Mutating a nanobody against an archaeal TrmB domain protein

The target is a transcription regulator TrmB N-terminal domain-containing protein from unclassified Candidatus Bathyarchaeota, possibly just one domain of it.

Target sequence: MLYVKRGSGFCMPLSKFEALVLMALAREGPLTITGIRRHTGISPSAVYTAVRGLRVKGLVVEEQEKEFPFRRFITATEKGLKVAGLLRDVEKLLQGG

Starting nanobody, numbered sequentially along the chain: QVQLQESGGGSVQAGGSLRLSCVASGSSIYLYRMDWYRQAPGKQRELVAGILGRTIIKYGDFVKGRFTISRDNAKNTVYLQMDSLKPEDTAVYYCAAVKNKFGKGTPDYWGHGTQVTVSS

Modelled complex:
């Protein structure tokens, strides 16, 4: 479980980078690590860490092509797509008005 | 589990354009590779285009830049923009969904097809 604690009981459900990566995957579909870097602009190490956190939360999976060049894609799960939709709704409400 | 409905077919003069749509219901198109196939009378079905996500796209060799596949996840819809149409493009066009999206999987679900007729 990856979140930031403060002196209260409230914990952030996703890190900033986890949210950015998940939203990119929901928008674009499956992406390689290089594709995620291109669409988010964050460092390779930050992408790797964010993808790992999302996998632990069941929001993404890694899938490999069965033929050459056997690229590895990160894909949002159904749960991941639902979370991305909710994040989009929160974003719209905060920017509305 | 996914139901597919094509629209946008019709008759057009050579050199014209048509835009086909495929609306999916029952499941999100995000979960599938979405393909367009076509079948002319007396011929086997052939792949026209496939799309996975927004950016993983393949076209049949005969397309030669004349067609563009795209998708709109919000409308759960896949499109085929067909430009510079030729009489040999006359066929029934089928929307299809492939569950095994990262392999050589054949389509698991098919639409009913929409007729495209291109006259000289």
């Amino acid at each position: 479980m990856l979140y930031v604690k403060r002196g209260s009981g409230f914990c952030m459900p996703l890190s900033k980078f986890e949210a950015l990566v998940l939203m990119a995957l929901a928008r674009e579909g499956p992406l390689t690590i290089t594709g995620i870097r291109r669409h988010t602009g964050i460092s390779p190490s930050a992408v790797y860490t964010a993808v790992r956190g999302l996998r632990v939360k069941g929001l993404v999976v890694e899938e490999q092509e069965k033929e050459f060049p056997f690229r590895r894609f990160i894909t949002a799960t159904e749960k991941g797509l639902k979370v991305a939709g909710l994040l989009r709704d929160v974003e719209k409400l905060l920017q509305g008005g | 589990q996914v139901q597919l409905q094509e629209s946008g077919g019709g008759s057009v003069q050579a050199g014209g354009s048509l835009r086909l749509s495929c609306v999916a219901s029952g499941s999100s198109i995000y979960l599938y590779r979405m393909d367009w196939y076509r079948q002319a009378p007396g011929k086997q079905r052939e792949l026209v285009a496939g799309i996975l996500g927004r950016t993983i796209i393949k076209y049949g060799d005969f397309v030669k830049g004349r067609f563009t596949i795209s998708r709109d996840n919000a409308k759960n819809t896949v499109y085929l923009q067909m430009d510079s149409l030729k009489p040999e493009d006359t066929a029934v066009y089928y929307c299809a969904a492939v569950k095994n999206k990262f392999g050589k999987g054949t389509p698991d679900y098919w639409g009913h097809g929409t007729q495209v007729t291109v006259s000289s």

All structures and binding outcomes here are computed predictions, not laboratory measurements.

The first trial puts phenylalanine in place of Leu31, in the nanobody's CDR1 loop. Predicted affinity rises sharply. The leucine rests only against the target's Glu78, on a helix, while the phenylalanine also reaches neighboring Thr77 and Leu81. A flat, nonpolar ring probably fits this patch well, covering the target's leucine along with the carbon atoms of the polar side chains beside it. This variant becomes the best design so far, and Phe31 carries forward.

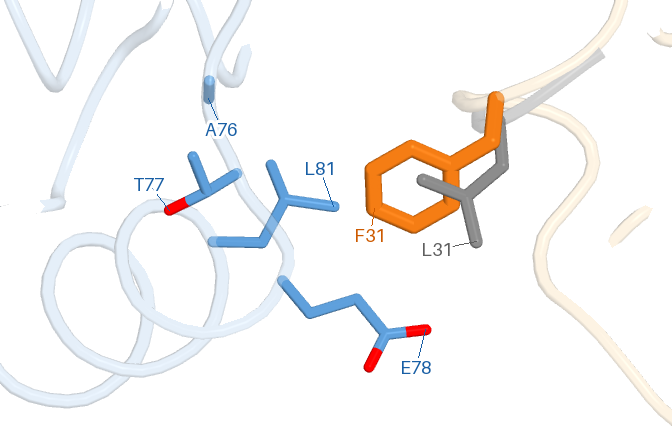
Phenylalanine (new, orange) in place of Leu31 (old, gray), with the target's Ala76, Thr77, Glu78 and Leu81 in blue. Dashes in these pictures mark polar contacts in a single prediction; a bond that most other predictions lack is treated as absent in the text.

The second trial tests isoleucine in place of Leu52, in CDR2. The predicted effect is neutral. Both side chains lie against Pro30 in a target loop, and although the nanobody's Tyr30 picks up a contact with the target's Leu25, that brings no clear benefit. The two isomers seem to offer the proline much the same greasy surface. Leu52 stays.

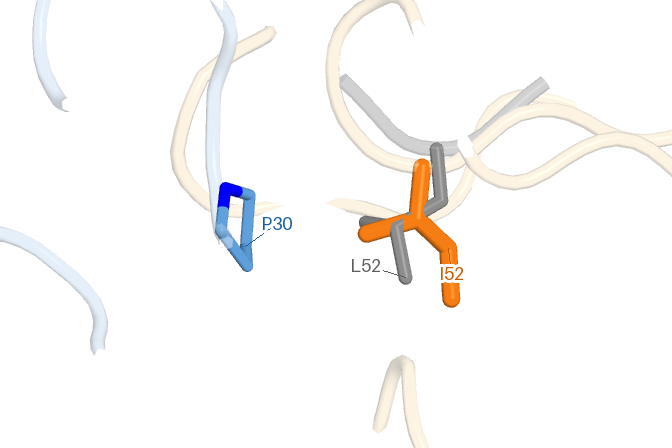
Isoleucine in place of Leu52, beside the target's Pro30.

In the third trial, CDR3 gets aspartate in place of Thr106. Predicted affinity holds about level. Neither residue makes a lasting contact with the target, so the new negative charge presumably has nothing to attract or repel at close range. The mutation is not kept.

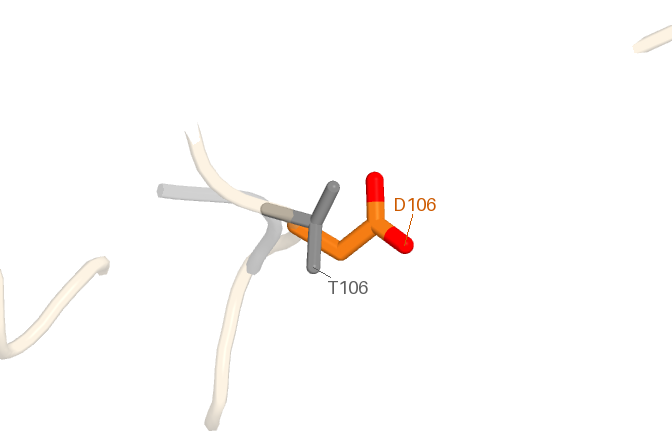
Aspartate in place of Thr106, with no target residue near enough to be drawn.

The fourth trial makes a mutation in each CDR: asparagine in place of Ser28, arginine in place of Thr55 and arginine in place of Lys101. Together they are predicted to stabilize the complex. Ser28 has no stable contact, and Asn28 only grazes the target's Leu81. Thr55 just brushes the target's Glu28, whereas Arg55 forms a salt bridge with it. Arg101 keeps the lysine's salt bridge to Glu63 on a target strand and adds a hydrogen bond to the target's Thr75.

Arginine's long reach and broad, hydrogen-bonding tip plausibly suit these acidic and polar partners, but the gain cannot be assigned to any one mutation. There are smaller shifts too: the nanobody's Tyr30 trades packing on the target's Thr75 for Leu25, and its Arg54 ends up near the target's like-charged Arg27. This is now the best design so far, and all three mutations carry forward.

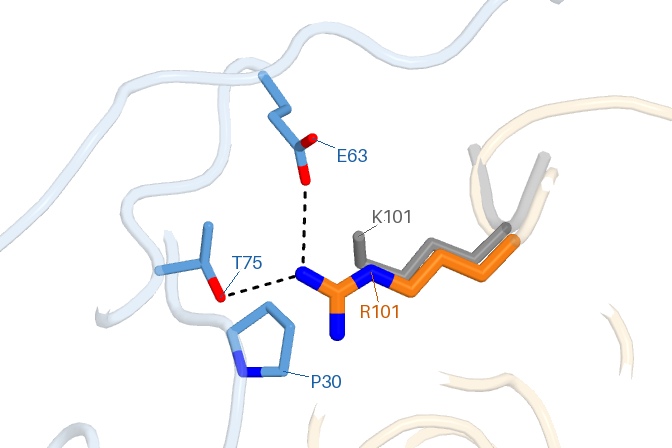
Arginine in place of Lys101, with the target's Pro30, Glu63 and Thr75.

The fifth trial tries leucine in place of the nanobody's Asn28. The modelled interaction gets weaker. Like the asparagine, the leucine only skims the target's Leu81, so making this position hydrophobic creates no real packing. The contacts do not explain the loss. Asn28 is retained.

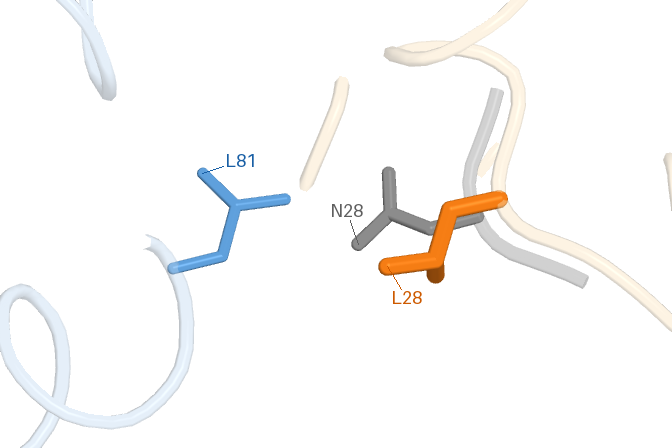
Leucine in place of Asn28, near the target's Leu81.

The sixth trial gives the nanobody phenylalanine in place of Tyr30, lysine in place of Arg54 and serine in place of Phe102. The predicted effect is strongly negative, and the variant has no reliable binding pose, so only the old contacts can be described. In the best design so far, Tyr30 hydrogen-bonds to the backbone of the target's Leu25 and Ala76, while nestling against those residues and Ala26, Gly29 and Leu81. Arg54 lies along the target's Glu28, joined to it by a salt bridge and a backbone hydrogen bond. Phe102, in CDR3, covers the target's Pro30, Glu63, Glu65 and Phe73, and its backbone bonds to that of the target's Lys66.

Phenylalanine lacks tyrosine's hydroxyl, lysine has a smaller charged tip than arginine, and serine is far too small to stand in for a ring. Any of these could contribute, and none is kept.

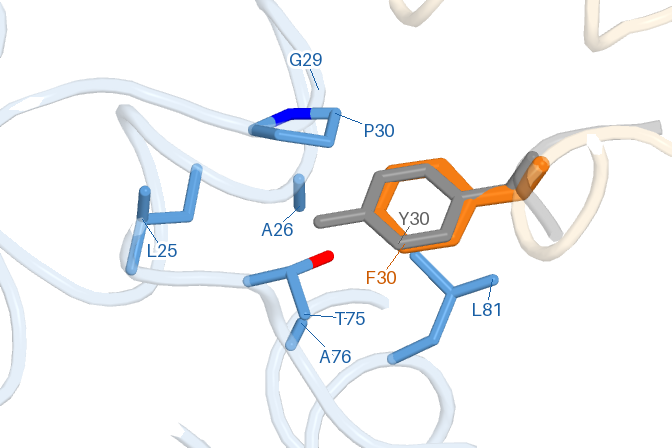
Phenylalanine in place of Tyr30, among target residues including Leu25, Ala26, Ala76 and Leu81.

The seventh trial returns to isoleucine in place of Leu52, this time in the design carrying Arg55 and Arg101. Predicted affinity is essentially unchanged. Here the leucine makes only glancing contact with the target's Pro30 and the isoleucine sits more firmly on it, while the nanobody's Arg54 is no longer close to the target's Arg27. Both shifts sound helpful, but they appear too minor to matter. Leu52 remains.

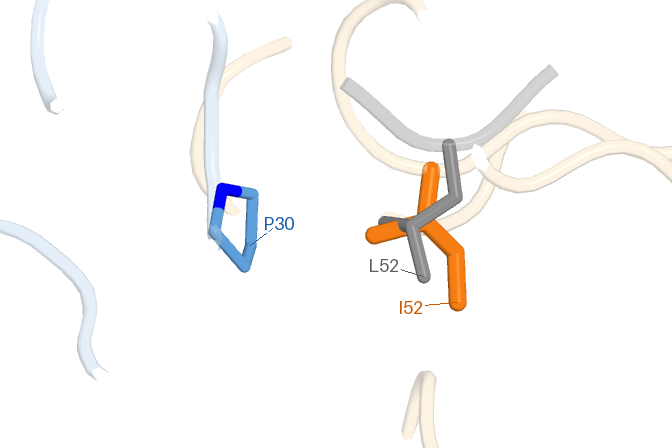
Isoleucine in place of Leu52, next to the target's Pro30.

The eighth trial combines histidine in place of Tyr30, phenylalanine in place of Gly53 and lysine in place of Arg55. The set is predicted to destabilize the complex severely, leaving no trustworthy pose. Histidine is shorter than tyrosine and may not reach the same target backbone atoms. The nanobody's Gly53 lightly touches the target's Glu28, Gly29 and Pro30, where a ring might not fit. Lysine keeps the charge at position 55, but whether it keeps the salt bridge to the target's Glu28 is unknown. These effects cannot be separated, and the best design so far stands.

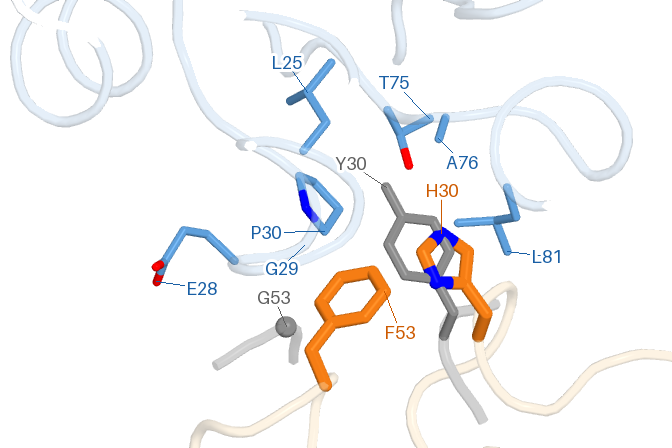
Histidine in place of Tyr30 and phenylalanine in place of Gly53, with target residues including Leu25, Glu28, Gly29, Pro30 and Ala76.

The ninth trial changes a stretch of CDR3, with asparagine in place of Phe102, aspartate in place of Gly103 and arginine in place of Lys104. Predicted affinity falls steeply. Asn102 holds on to none of the phenylalanine's contacts. Asp103 does more than the glycine, which only grazes the target's Lys66: it presses against the target's Glu65 and Lys66 and hydrogen-bonds to the latter's backbone. Arg104, however, scarcely reaches the target's Glu67, with which the lysine both packs and forms a salt bridge. The new contacts in the middle apparently cannot make up for the losses on either side, and an aspartate may also sit uneasily near so many glutamates. All three mutations are dropped.

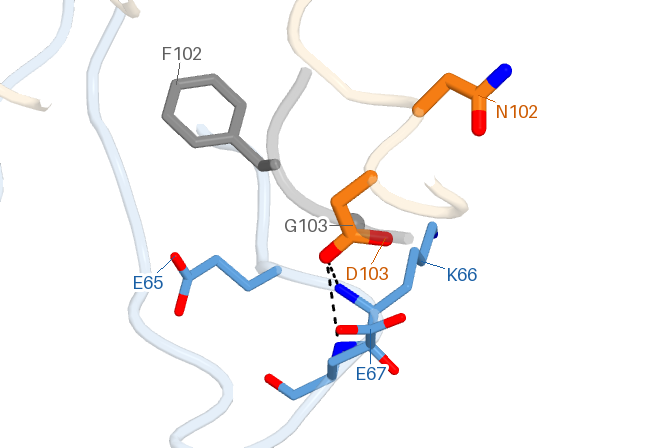
Asparagine in place of Phe102 and aspartate in place of Gly103, with the old nanobody laid onto the new pose beside the target's Glu65, Lys66 and Glu67.

The tenth trial uses threonine in place of Tyr30, tyrosine in place of Arg54 and histidine in place of Arg101. The modelled interaction gets much weaker, and no convincing pose emerges. Threonine has a hydroxyl but lacks tyrosine's ring and length. Tyrosine and the mostly neutral histidine are poor substitutes for the arginines that pair with the target's Glu28 and Glu63. Disturbing all three CDRs at once plausibly accounts for the outcome, though each mutation's share is unknown. The variant is set aside.

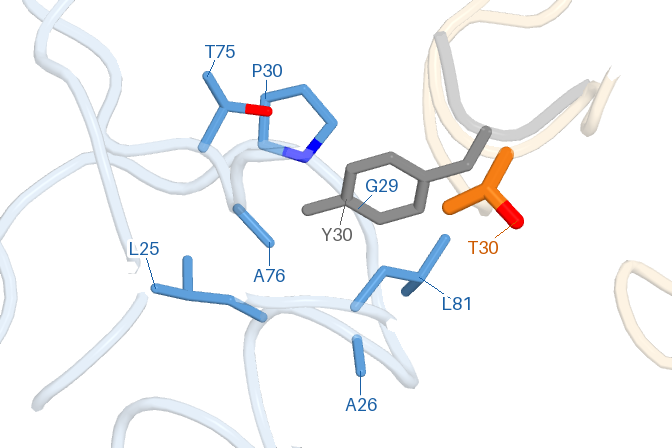
Threonine in place of Tyr30, with the variant laid onto the earlier design's pose near target residues including Leu25, Ala26, Ala76 and Leu81.

The eleventh trial brings together histidine in place of Tyr30, aspartate in place of Phe31 and histidine in place of Phe102. Predicted affinity falls a long way, again without a dependable pose. Three well-packed aromatic side chains become smaller and more polar, and in the old pose Asp31 would put a negative charge beside the target's Glu78. Lost packing and repulsion are both reasonable suspects. Nothing carries forward.

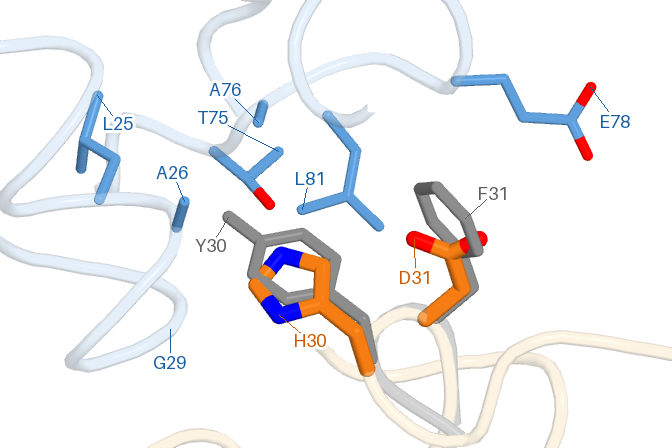
Histidine in place of Tyr30 and aspartate in place of Phe31, with the variant laid onto the earlier design's pose near target residues including Leu25, Ala76, Glu78 and Leu81.

The twelfth trial is a single mutation in CDR2, arginine in place of Gly53. It is predicted to destabilize the complex greatly, and the nanobody can no longer be placed with confidence. A positive charge near the target's Glu28 might look attractive, but even glycine, with no side chain, already brushes the target's Glu28, Gly29 and Pro30. There is probably no room for a bulky residue, or the CDR2 loop may need glycine's backbone flexibility. Either reading fits the eighth trial, which has phenylalanine here. Gly53 stays.

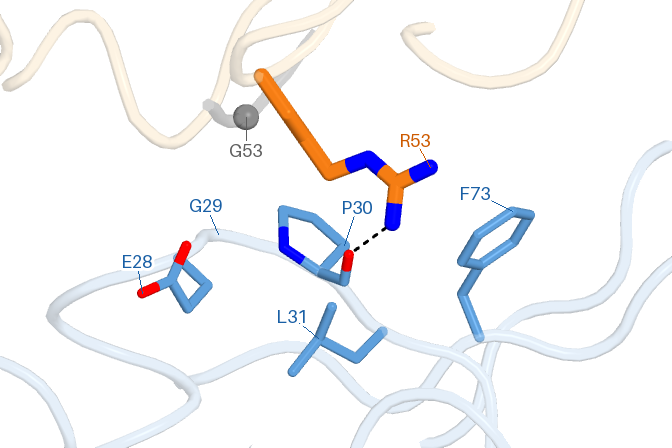
Arginine in place of Gly53, with target residues including Glu28, Gly29, Pro30 and Phe73.

The thirteenth trial has phenylalanine in place of Tyr30, leucine in place of Phe31 and arginine in place of Lys104. The combined predicted effect is heavily negative. The nanobody's Phe30 still lies against the target's Ala26, Gly29 and Leu81 and now meets Arg27 and Glu28, but the hydrogen bonds to the backbone of Leu25 and Ala76 are gone. This suggests that tyrosine's hydroxyl holds the ring in position. Leu31 touches the target's Glu78 and Leu81 but misses Thr77, and the nanobody's Arg101 now rests on the target's Thr75 without hydrogen-bonding to it. Arg104 preserves both the packing and the salt bridge with the target's Glu67, so the CDR1 mutations are the likelier causes. The best design so far is unchanged.

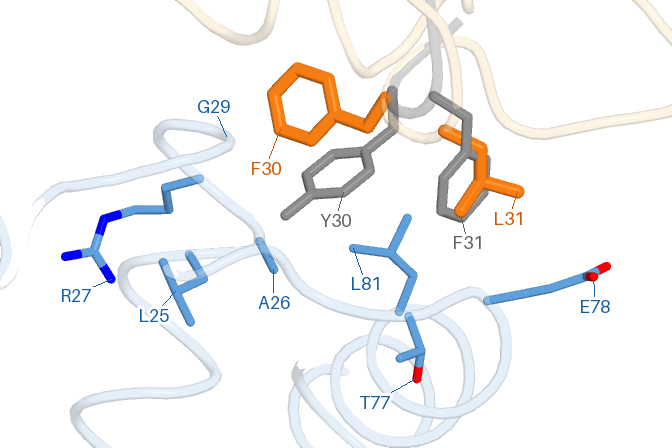
Phenylalanine in place of Tyr30 and leucine in place of Phe31, with target residues including Leu25, Ala26, Thr77, Glu78 and Leu81.

The fourteenth trial tests valine in place of Leu52. The modelled interaction is about as strong as before. Valine sits against the target's Pro30, which the leucine only skims, and the nanobody's Arg54 again loses its proximity to the target's Arg27. This position seems indifferent to which branched hydrophobic residue it holds. Leu52 is kept.

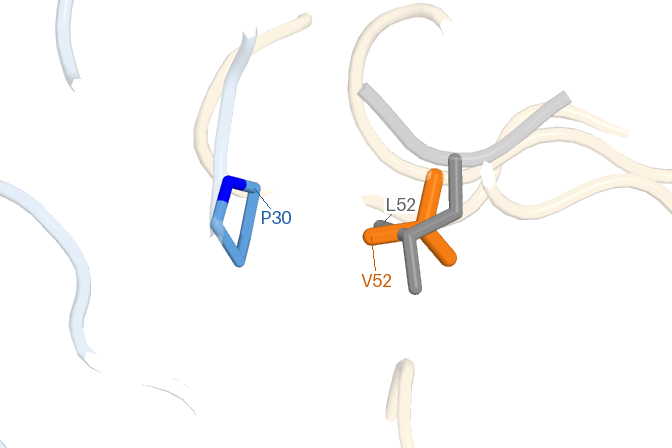
Valine in place of Leu52, beside the target's Pro30.

The fifteenth trial puts tryptophan in place of Phe31. Predicted affinity falls sharply. Tryptophan touches the same target residues as phenylalanine, Thr77, Glu78 and Leu81, so the contacts alone do not account for the result. Its larger double ring may fit the patch awkwardly or strain the neighboring part of CDR1. Phe31 stays.

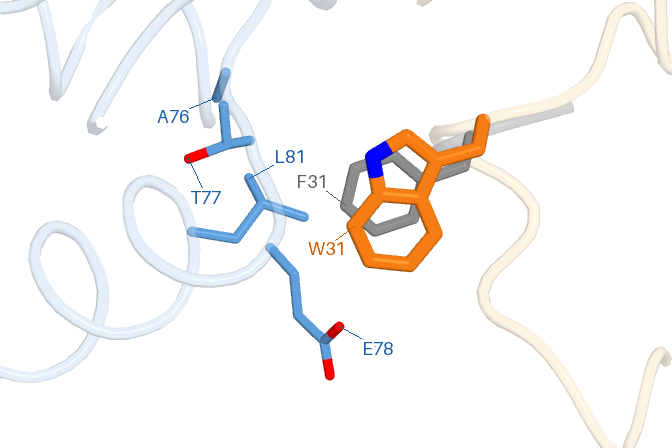
Tryptophan in place of Phe31, with the target's Ala76, Thr77, Glu78 and Leu81.

The sixteenth trial puts leucine in place of Phe31, with no other mutation. The modelled interaction gets far weaker. Leucine reaches the target's Glu78 and Leu81 but not Thr77, and a new contact between the nanobody's Phe102 and the target's Thr75 does not compensate. This mirrors the first trial and shows that the mutation alone is enough for a large predicted loss like that in the thirteenth. With tryptophan also doing poorly, the patch appears to favor phenylalanine's particular size and shape. Phe31 is retained.

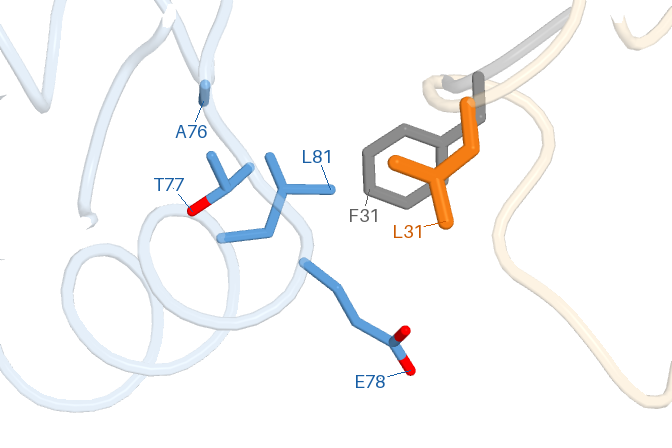
Leucine in place of Phe31, with the target's Ala76, Thr77, Glu78 and Leu81.

The best design overall is the one from the fourth trial, with asparagine in place of Ser28, phenylalanine in place of Leu31, and arginine in place of both Thr55 and Lys101. Its predicted affinity is far above that of the starting nanobody, and its interface is modelled with confidence.

Final nanobody: QVQLQESGGGSVQAGGSLRLSCVASGSNIYFYRMDWYRQAPGKQRELVAGILGRRIIKYGDFVKGRFTISRDNAKNTVYLQMDSLKPEDTAVYYCAAVKNRFGKGTPDYWGHGTQVTVSS

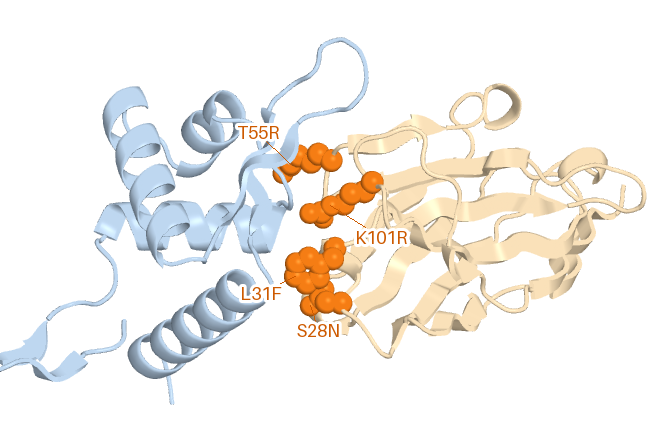
The whole final complex, with the target in pale blue, the nanobody in pale orange and the side chains that differ from the start as orange spheres.

For this target, the predictions favor well-fitted aromatic rings supported by positive charges. The clearest preference is phenylalanine at nanobody position 31, against the target's Thr77, Glu78 and Leu81. Tyrosine at nanobody position 30 supplies packing and hydrogen bonds to the backbone of the target's Leu25 and Ala76, and phenylalanine at 102 covers the patch around the target's Pro30 and Phe73. Every variant replacing either is predicted to bind much more weakly, although neither is ever mutated alone.

The target's glutamates are met by basic side chains on the nanobody: Arg54 and Arg55 for Glu28, Arg101 for Glu63, and Lys104 for Glu67, though their individual contributions are not isolated. Nanobody Ile56, never varied, adds a hydrophobic contact with the target's Phe73. There is freedom at nanobody position 52, where leucine, isoleucine and valine do about equally well, and at 106, which tolerates aspartate. The predictions argue against a bulky residue in place of the nanobody's Gly53, leucine at its position 28, leucine or tryptophan at 31, and sets of mutations that strip away its aromatic contacts or salt bridges.